# Side-chain replacements in a minibinder against a VapC toxin

The target was a VapC family toxin of a type II toxin-antitoxin system from Bacillota.

Target sequence: MFGEVKPILIDTDVIINHLRGQVQETAFLKRIMIEEEFQGLYSAVTEVELFAAEKVNEAQVNDIKSILDNLKRIELTSAIAQMAGNFLGRFRKSHSLEMPDAIIGASVLICNASLATVNTRHYSFIPGLLLTSPAAFFPG

Starting minibinder: MSERSLREEYRRRAEELGRRLGDRAAGVLVEMAAEDARADGAPEEEIEELVRRLLAAPRPGETPDERFLRLLSVYQEWLARFRRRRRRRRR

This is the structural model for those sequences.
Amino acid sequence: MFGEVKPILIDTDVIINHLRGQVQETAFLKRIMIEEEFQGLYSAVTEVELFAAEKVNEAQVNDIKSILDNLKRIELTSAIAQMAGNFLGRFRKSHSLEMPDAIIGASVLICNASLATVNTRHYSFIPGLLLTSPAAFFPG
Amino acid sequence: MSERSLREEYRRRAEELGRRLGDRAAGVLVEMAAEDARADGAPEEEIEELVRRLLAAPRPGETPDERFLRLLSVYQEWLARFRRRRRRRRR
């Protein structure tokens, strides 16, 4: 179906790599924000993680705000929270799932989106997730 | 029929329904519920009944969030009742 917008949730590590000057993540983010084919999303948890990062200077704060202003913020709704809790109960011991990743994974499913992340292994055990990475985004 | 074959069958059905409904969260819930019920030792007939309840048609005017929370409640109640029956049988 031509013209259908594809929701894609941007994991924290993609934005961090852009801030650190990684060309691939920068090109990926620009494409998501520019092309009408995509609707870029982020979790409120990612905002927490970005501002908790060590050495966040004024220029980086401005860059973060610019990126997030071009993405749609996904709040921690009751449905997302309860699904994330279910994931934690299920995968915390077996796969060392942490709360931020559980919330991100649940957000992706509830929003019927795909997830863009550098570390696909953090999510590969969560059922139903459509995962991509900046590297895989540019097929031959 | 092996556990592996039954687990794969429920996973396949859940994935197909998630695609058809455009609701991957609901499909994932069905898959997890079937796996949890199997891990707790539920007979195949009870697992099939649970899956059928979870796949019931959406209610009129129900948002996707409301539907997900309702399905989660169905699953949680079923599991609690099943676990109470298992505890009584240990006596």
């Amino acid at each position: 179906m031509f013209g259908e917008v594809k929701p894609i949730l941007i994991d924290t590590d993609v934005i961090i790599n852009h801030l650190r000057g990684q060309v691939q993540e920068t090109a990926f983010l620009k494409r998501i924000m520019i092309e009408e084919e995509f609707q870029g999303l982020y979790s409120a948890v990612t905002e927490v993680e970005l501002f908790a990062a060590e050495k966040v200077n004024e220029a980086q704060v401005n860059d973060i705000k610019s990126i997030l202003d071009n993405l749609k913020r996904i709040e921690l709704t009751s449905a997302i929270a309860q699904m994330a809790g279910n994931f934690l109960g299920r995968f915390r011991k077996s796969h060392s799932l942490e709360m931020p990743d559980a919330i991100i994974g649940a957000s992706v499913l509830i929003c019927n989106a795909s997830l863009a992340t550098v570390n696909t292994r953090h999510y590969s055990f969560i059922p139903g997730l459509l995962l991509t990475s900046p590297a895989a985004f540019f097929p031959g | 029929m092996s556990e592996r074959s039954l687990r794969e069958e429920y996973r396949r059905r859940a994935e197909e329904l998630g695609r058809r409904l455009g609701d991957r969260a609901a499909g994932v819930l069905v898959e997890m519920a079937a796996e949890d019920a199997r891990a707790d030792g539920a007979p195949e007939e009870e697992i099939e009944e649970l899956v059928r309840r979870l796949l019931a048609a959406p209610r009129p005017g129900e948002t996707p969030d409301e539907r997900f929370l309702r399905l989660l409640s169905v699953y949680q109640e079923w599991l609690a009742r099943f676990r109470r029956r298992r505890r009584r049988r240990r006596r």

All structures and binding effects described here were computed, and none was measured.

1. Judged against the starting design, the first baseline, Ala25Ile with Glu31Gln greatly diminished predicted binding. Ala25, on binder helix 2, had sat against the target's Met83, Leu109 and Ile110, while Glu31 only grazed target Pro127. The mutant could not be placed reliably, perhaps because that hydrophobic patch had no room for a branched side chain.

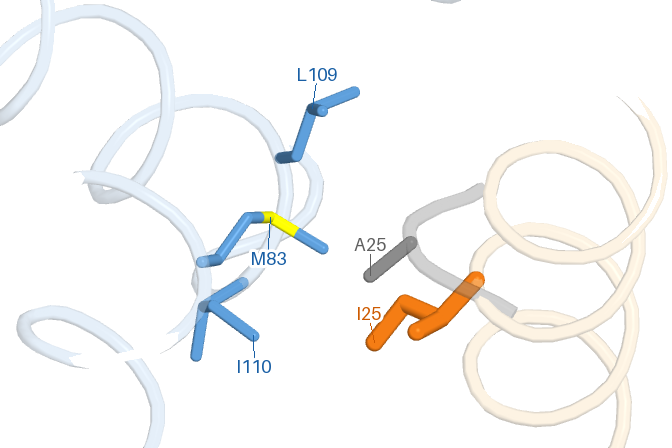
Ala25Ile beside target Met83, Leu109 and Ile110, with the old side chain gray, the new one orange and target residues blue. The close-ups each come from a single predicted structure, whose polar contacts are dashed; the text goes by what most predictions agree on, which may be fewer bonds.

2. The Arg24Leu and Ala25Leu mutant, modelled with the target, seemed a much weaker binder. Arg24 had hydrogen-bonded to target Asn112 and to the target backbone at Asn112, Ala113 and Gly128, which a leucine side chain cannot do. No dependable complex emerged, and either that loss or crowding at position 25 could have been responsible.

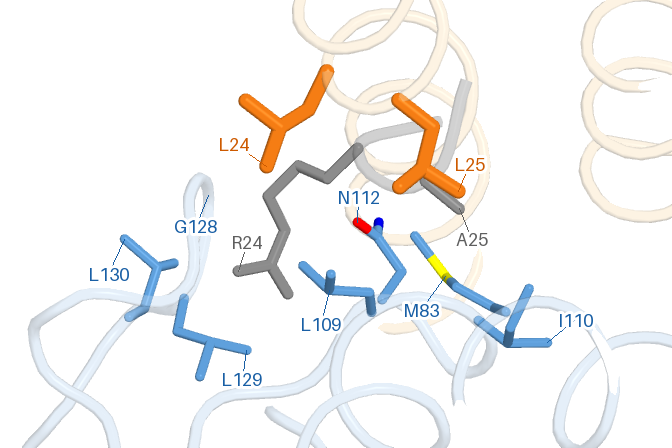
Arg24Leu and Ala25Leu laid onto the earlier pose, near target Met83, Leu109, Ile110 and Asn112.

3. With Glu31Ile and Glu62Ser, predicted affinity worsened. Glu31 lay at the edge of the interface, and Glu62, in a binder loop, made no lasting contact. The mutant's placement was uncertain, and the old contacts did not explain the decline.

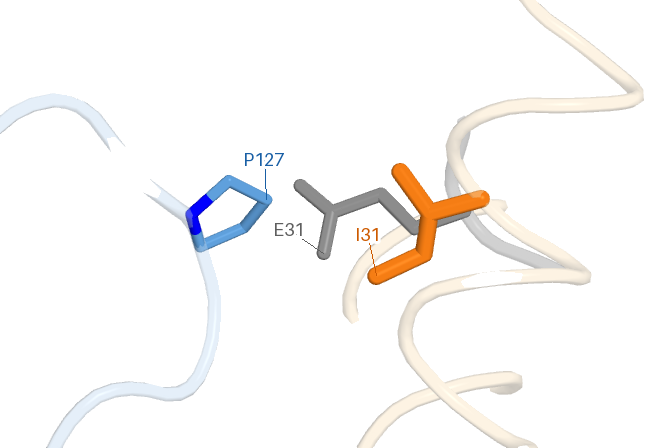
Glu31Ile beside target Pro127.

4. Relative to the baseline, Phe68Leu with Leu69Tyr reduced predicted binding. On binder helix 4, Phe68 had covered target Ala79, Met83 and Ile110, and Leu69 had rested against target Ser78, Ala79 and Gln82. The new contacts were unresolved, but leucine may have covered less surface than the ring, or tyrosine may have been too bulky.

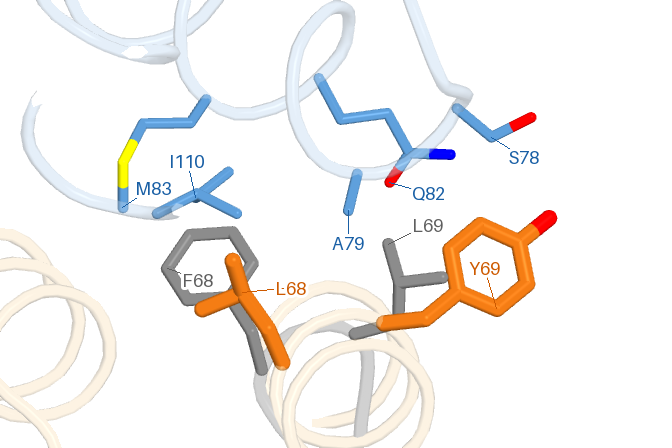
Phe68Leu and Leu69Tyr with target Ser78, Ala79, Gln82, Met83 and Ile110.

5. The mutant carrying Met32Phe and Phe68Leu was modelled as a far weaker binder, with no settled position on the target. Met32, on helix 2, had fitted against target Phe87, Arg90 and Pro127, where a rigid ring might adapt less well than flexible methionine. Its effect could not be separated from the loss of Phe68.

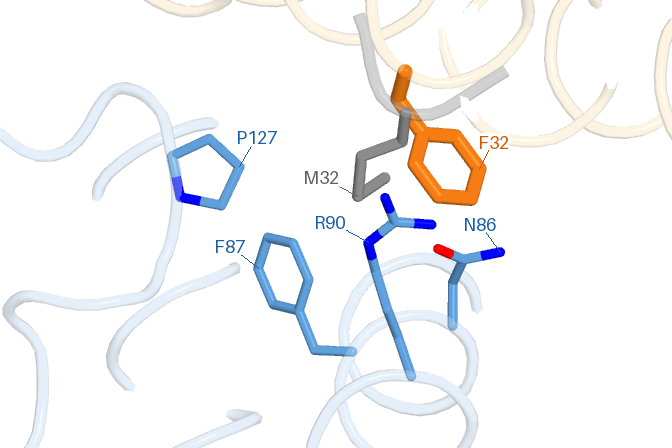
Met32Phe laid onto the earlier pose, with target Asn86, Phe87, Arg90 and Pro127.

6. Next came Arg24Ile with Leu69Ile, and predicted affinity fell sharply. The model gave no trustworthy arrangement. Another aliphatic residue at position 24 presumably left the target's backbone groups without their partner, although branching close to the helix at position 69 could also have contributed.

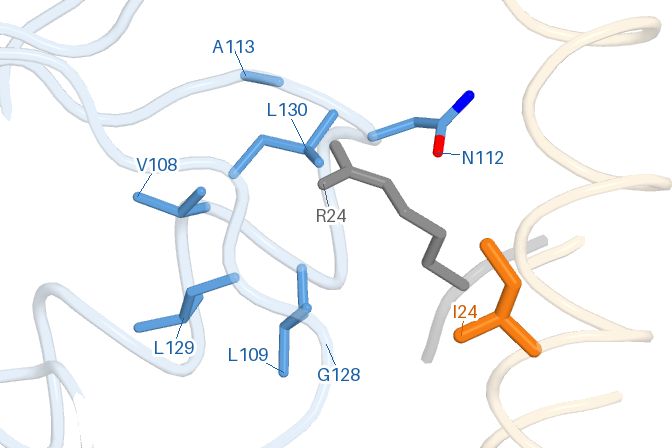
Arg24Ile laid onto the earlier pose, with target Leu109, Asn112, Ala113, Gly128 and Leu130.

7. Against the baseline, Glu35Ile with Asp36Leu greatly weakened computed binding. Both helix 2 carboxylates had formed salt bridges with target Arg90. Hydrophobic replacements offered nothing to balance that positive charge, a plausible reason why no convincing complex formed.

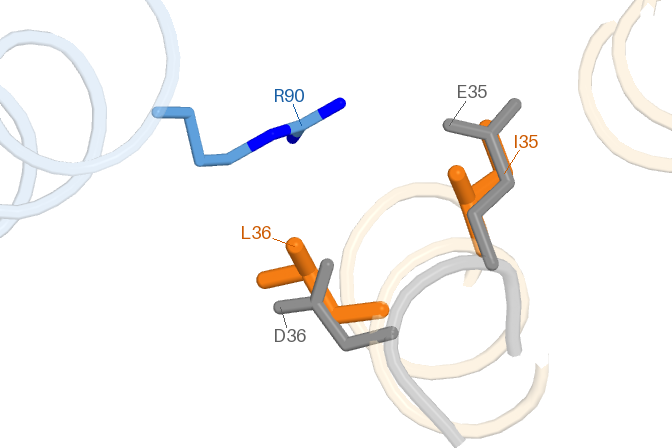
Glu35Ile and Asp36Leu beside target Arg90.

8. In the model, the Val28Ile and Glu31Phe mutant appeared to bind much more weakly. Val28, on helix 2, had been surrounded by target Met83, Phe87, Leu109 and Pro127. Extra bulk there, or a ring one turn along, may have held the helix away, but the mutant's orientation was too uncertain to tell.

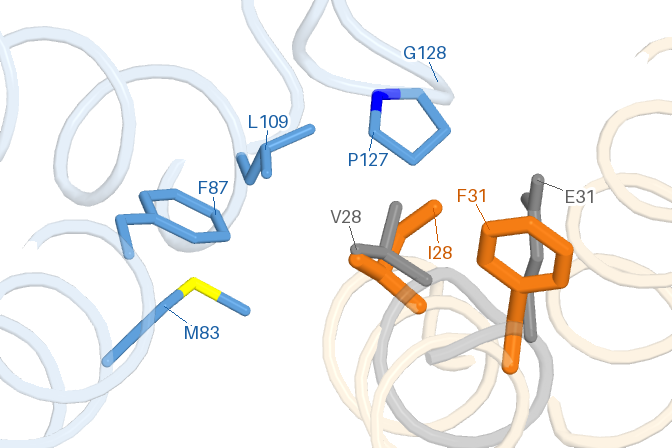
Val28Ile and Glu31Phe with target Met83, Phe87, Leu109, Pro127 and Gly128.

9. For Asp65Tyr with Phe68Tyr, predicted affinity dropped steeply, and no clear binding mode remained. Asp65, early in helix 4, had touched target Ala79. A large ring may not have fitted there, and the added hydroxyl at position 68 may have suited its nonpolar surroundings poorly.

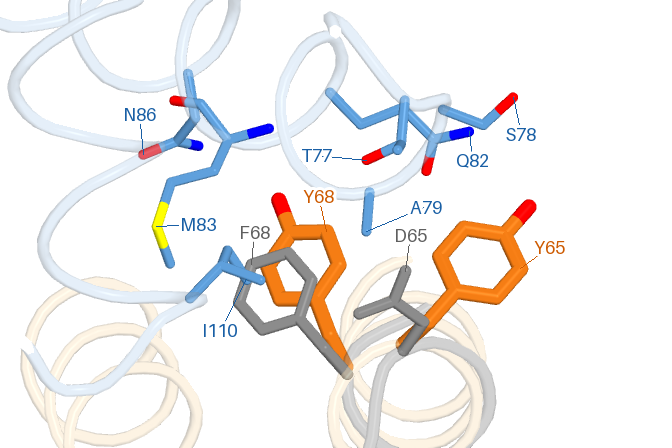
Asp65Tyr and Phe68Tyr with target Thr77, Ala79, Gln82, Met83 and Ile110.

10. Judged against the baseline, still the starting design, Val28Ala with Leu72Asn improved predicted binding. Leu72, on helix 4, had simply leaned on target Gln82, whereas Asn72 hydrogen-bonded to target Gln82 and Asn86, matching amide with amide. Of valine's contacts, Ala28 kept only target Pro127. The binder shifted, Asp65 gained a hydrogen bond to target Thr77, and Ala25 left target Met83. The smaller residue may have let the binder reseat, though neither replacement was tested alone. Both were carried forward.

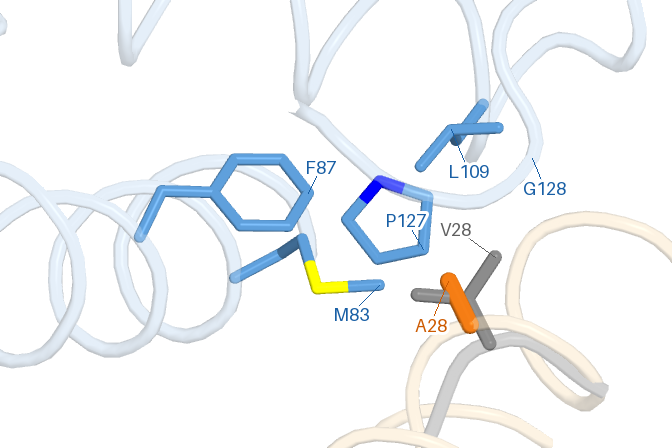
Val28Ala with target Met83, Phe87, Leu109, Pro127 and Gly128.

11. The Asp65Trp and Phe68Tyr mutant was modelled as a much weaker binder than this new baseline. Trp65 lay across target Thr77, Ala79 and Ile110 but lost the hydrogen bond to Thr77. Tyr68 added target Gln82 to the ring's contacts, and Ala25 regained target Met83. The wider contact apparently did not compensate for the lost bond or for accommodating a hydroxyl.

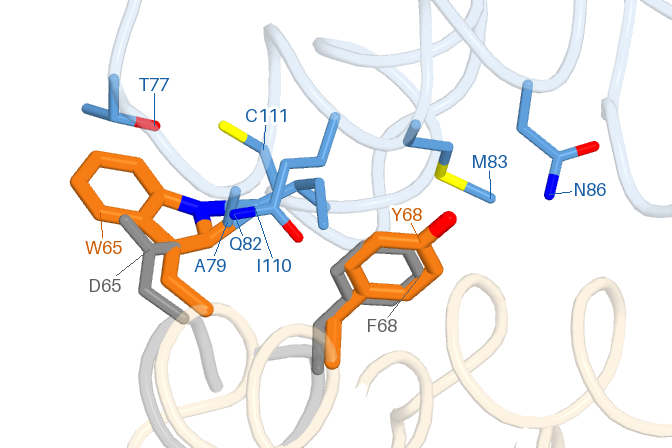
Asp65Trp and Phe68Tyr with target Thr77, Ala79, Gln82, Met83 and Ile110.

12. With Arg24Gln and Ala28Ser, predicted affinity improved. Gln24 preserved arginine's hydrogen bond to the backbone of target Ala113, lay against target Leu109, and bonded to target Asn112 through its own backbone. Ser28 kept alanine's contact with target Pro127 and added a hydrogen bond to its backbone, suggesting that a small donor suited this spot. The binder moved again, losing a bond from Gly22 to target Asn112 but bringing Arg7 onto target Phe125, and Tyr10 and Ala14 onto target Pro127. The pair entered the baseline together.

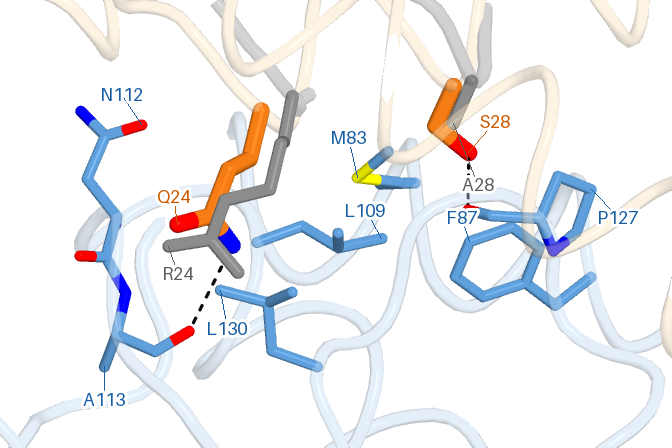
Arg24Gln and Ala28Ser with target Leu109, Asn112, Ala113, Pro127 and Leu130.

13. Compared with that baseline, Glu31Ile with Phe68Val diminished predicted binding. Ile31 reached target Pro127, but Val68 held only target Ala79 and Ile110, giving up Gln82 and Met83. Binder Leu29 took over from Ala25 against target Met83, Tyr75 met target Asn86, and Asp65 lost its bond to target Thr77. Valine was probably too short to stand in for the ring.

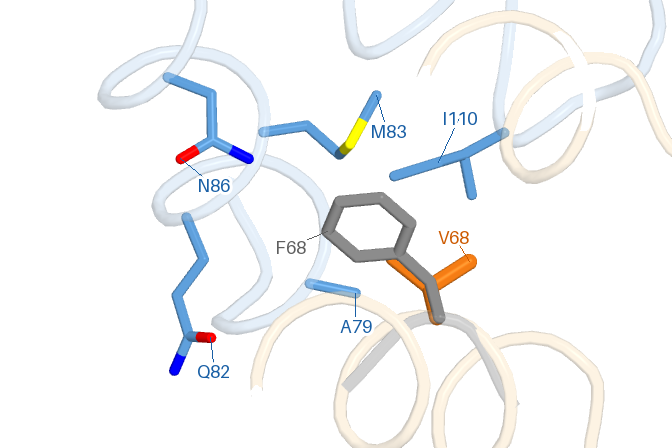
Phe68Val with target Ala79, Gln82, Met83, Asn86 and Ile110.

14. The Glu35Thr and Phe68Val mutant, modelled in the complex, seemed a far weaker binder. Position 35 only brushed target Arg90 before and after. Val68 retained target Met83 this time but again lost Gln82. Gly22 regained its bond to target Asn112 and Ser28 reached target Leu109, yet the Arg7 and Tyr10 contacts and the Asp65 hydrogen bond disappeared. The recurring losses cast suspicion on valine.

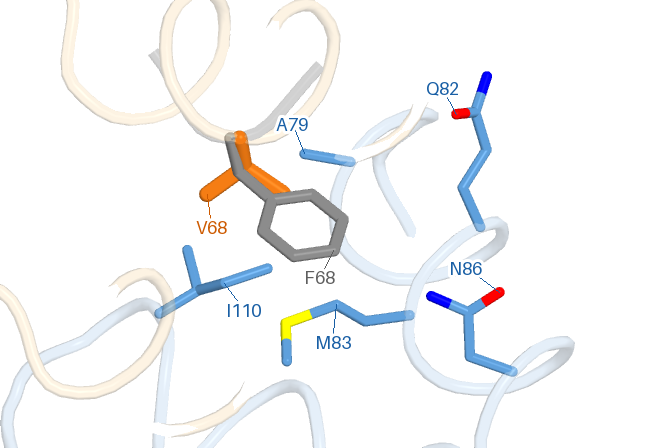
Phe68Val among target Ala79, Gln82, Met83, Asn86 and Ile110.

15. Gln24Val was paired with Asn72Ala, and predicted affinity worsened greatly. Neither new side chain could supply the earlier hydrogen bonds, from Gln24 to the backbone of target Ala113 and from Asn72 to target Gln82 and Asn86. Removing polar anchors from both helices may explain why the model could not position the binder with confidence.

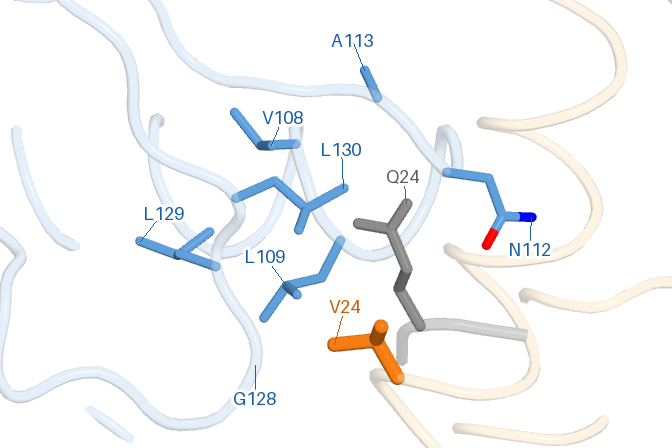
Gln24Val laid onto the earlier pose, with target Leu109, Asn112, Ala113 and Leu130.

16. Set against the baseline, Ser28Ile with Pro64Tyr gave much poorer computed binding. Ile28 touched target Met83, Leu109 and Pro127 but forfeited serine's hydrogen bond. On helix 4, Pro64 had skimmed target Ile110, whereas Tyr64 hydrogen-bonded to target Asn112. Binder Arg7, Ala14 and Glu15 all lost contacts, suggesting that the added bulk eased helix 1 off the target.

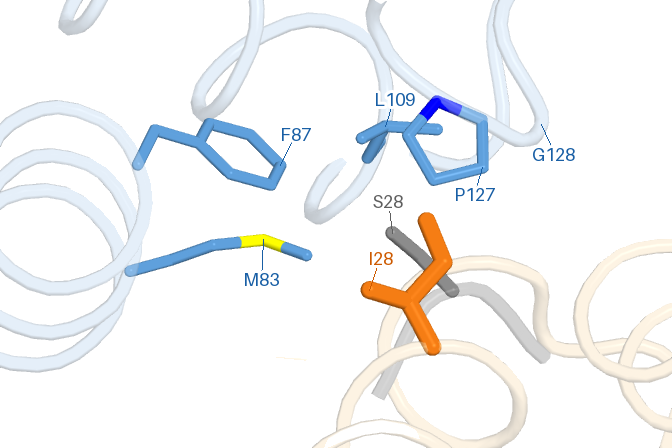
Ser28Ile with target Met83, Phe87, Leu109, Pro127 and Gly128.

17. The Asp65Ile and Leu69Arg mutant looked a much weaker binder in the model and had no well-defined placement. Isoleucine could not reproduce the hydrogen bond to target Thr77, and arginine put a long, charged chain where leucine had met target Ser78, Ala79 and Gln82. Either could have been costly.

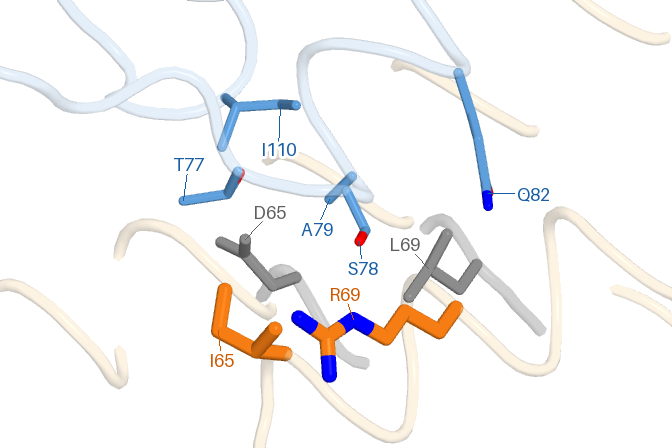
Asp65Ile and Leu69Arg with target Thr77, Ser78, Ala79, Gln82 and Ile110.

18. With Glu35Thr and Glu62Ser, predicted affinity improved, and both replacements were kept. Glu35 had been only marginally in touch with target Arg90, and neither Thr35 nor Ser62 made a persistent contact. Elsewhere, Ser28 gained contact with target Leu109 and Leu69 lost it with target Gln82. These small changes did not explain the gain.

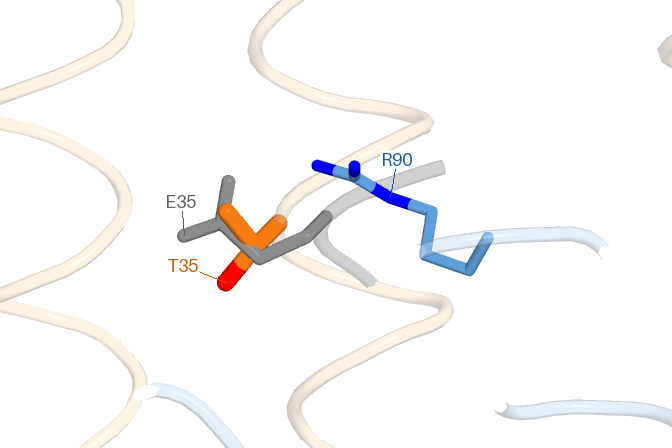
Glu35Thr beside target Arg90.

The best design combined Arg24Gln, Val28Ser (by way of alanine), Glu35Thr, Glu62Ser and Leu72Asn, and was predicted to bind far better than the start, with a confidently modelled interface.

Final sequence: MSERSLREEYRRRAEELGRRLGDQAAGSLVEMAATDARADGAPEEEIEELVRRLLAAPRPGSTPDERFLRLNSVYQEWLARFRRRRRRRRR

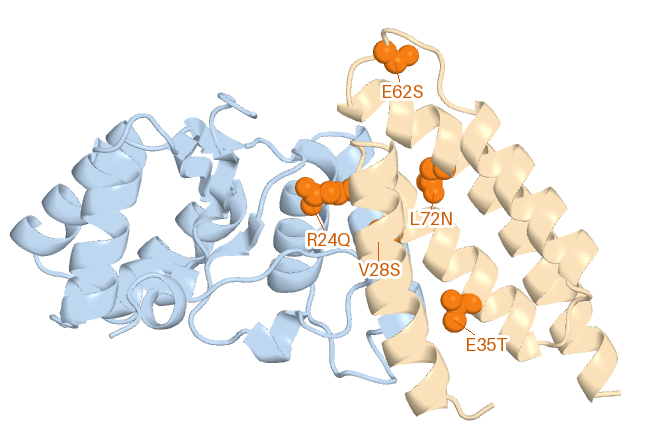
The whole final complex, with the target pale blue, the binder pale orange and side chains that differ from the start as orange spheres.

The predictions favored a closely fitted hydrophobic centre bordered by polar contacts, although replacements always came in pairs, so preferences at single positions remained inferences. At the centre, the binder's small Ala25 and aromatic Phe68 shared target Met83 and Ile110. Flexible Met32 lay against target Phe87, Arg90 and Phe91, Leu69 met target Ser78 and Ala79, and Tyr10 and Ala14 on helix 1 covered target Pro127.

Around these, the models preferred side chains able to form hydrogen bonds: glutamine at binder position 24 for the backbone of target Ala113, a small serine at 28 for the backbone of target Pro127, aspartate at 65 for target Thr77, and asparagine at 72 for target Gln82 and Asn86. Asp36 supplied the salt bridge to target Arg90, and with it in place the acid at position 35 appeared dispensable.

The predictions argued against aliphatic residues at binder position 24, larger ones at 25 or 28, hydrophobic or aromatic ones at 65, removing both acids near target Arg90, and exchanging Phe68 for leucine, valine or tyrosine. Mutants that gained nonpolar contact at the price of an existing hydrogen bond from position 28 or 65 were predicted to bind more weakly.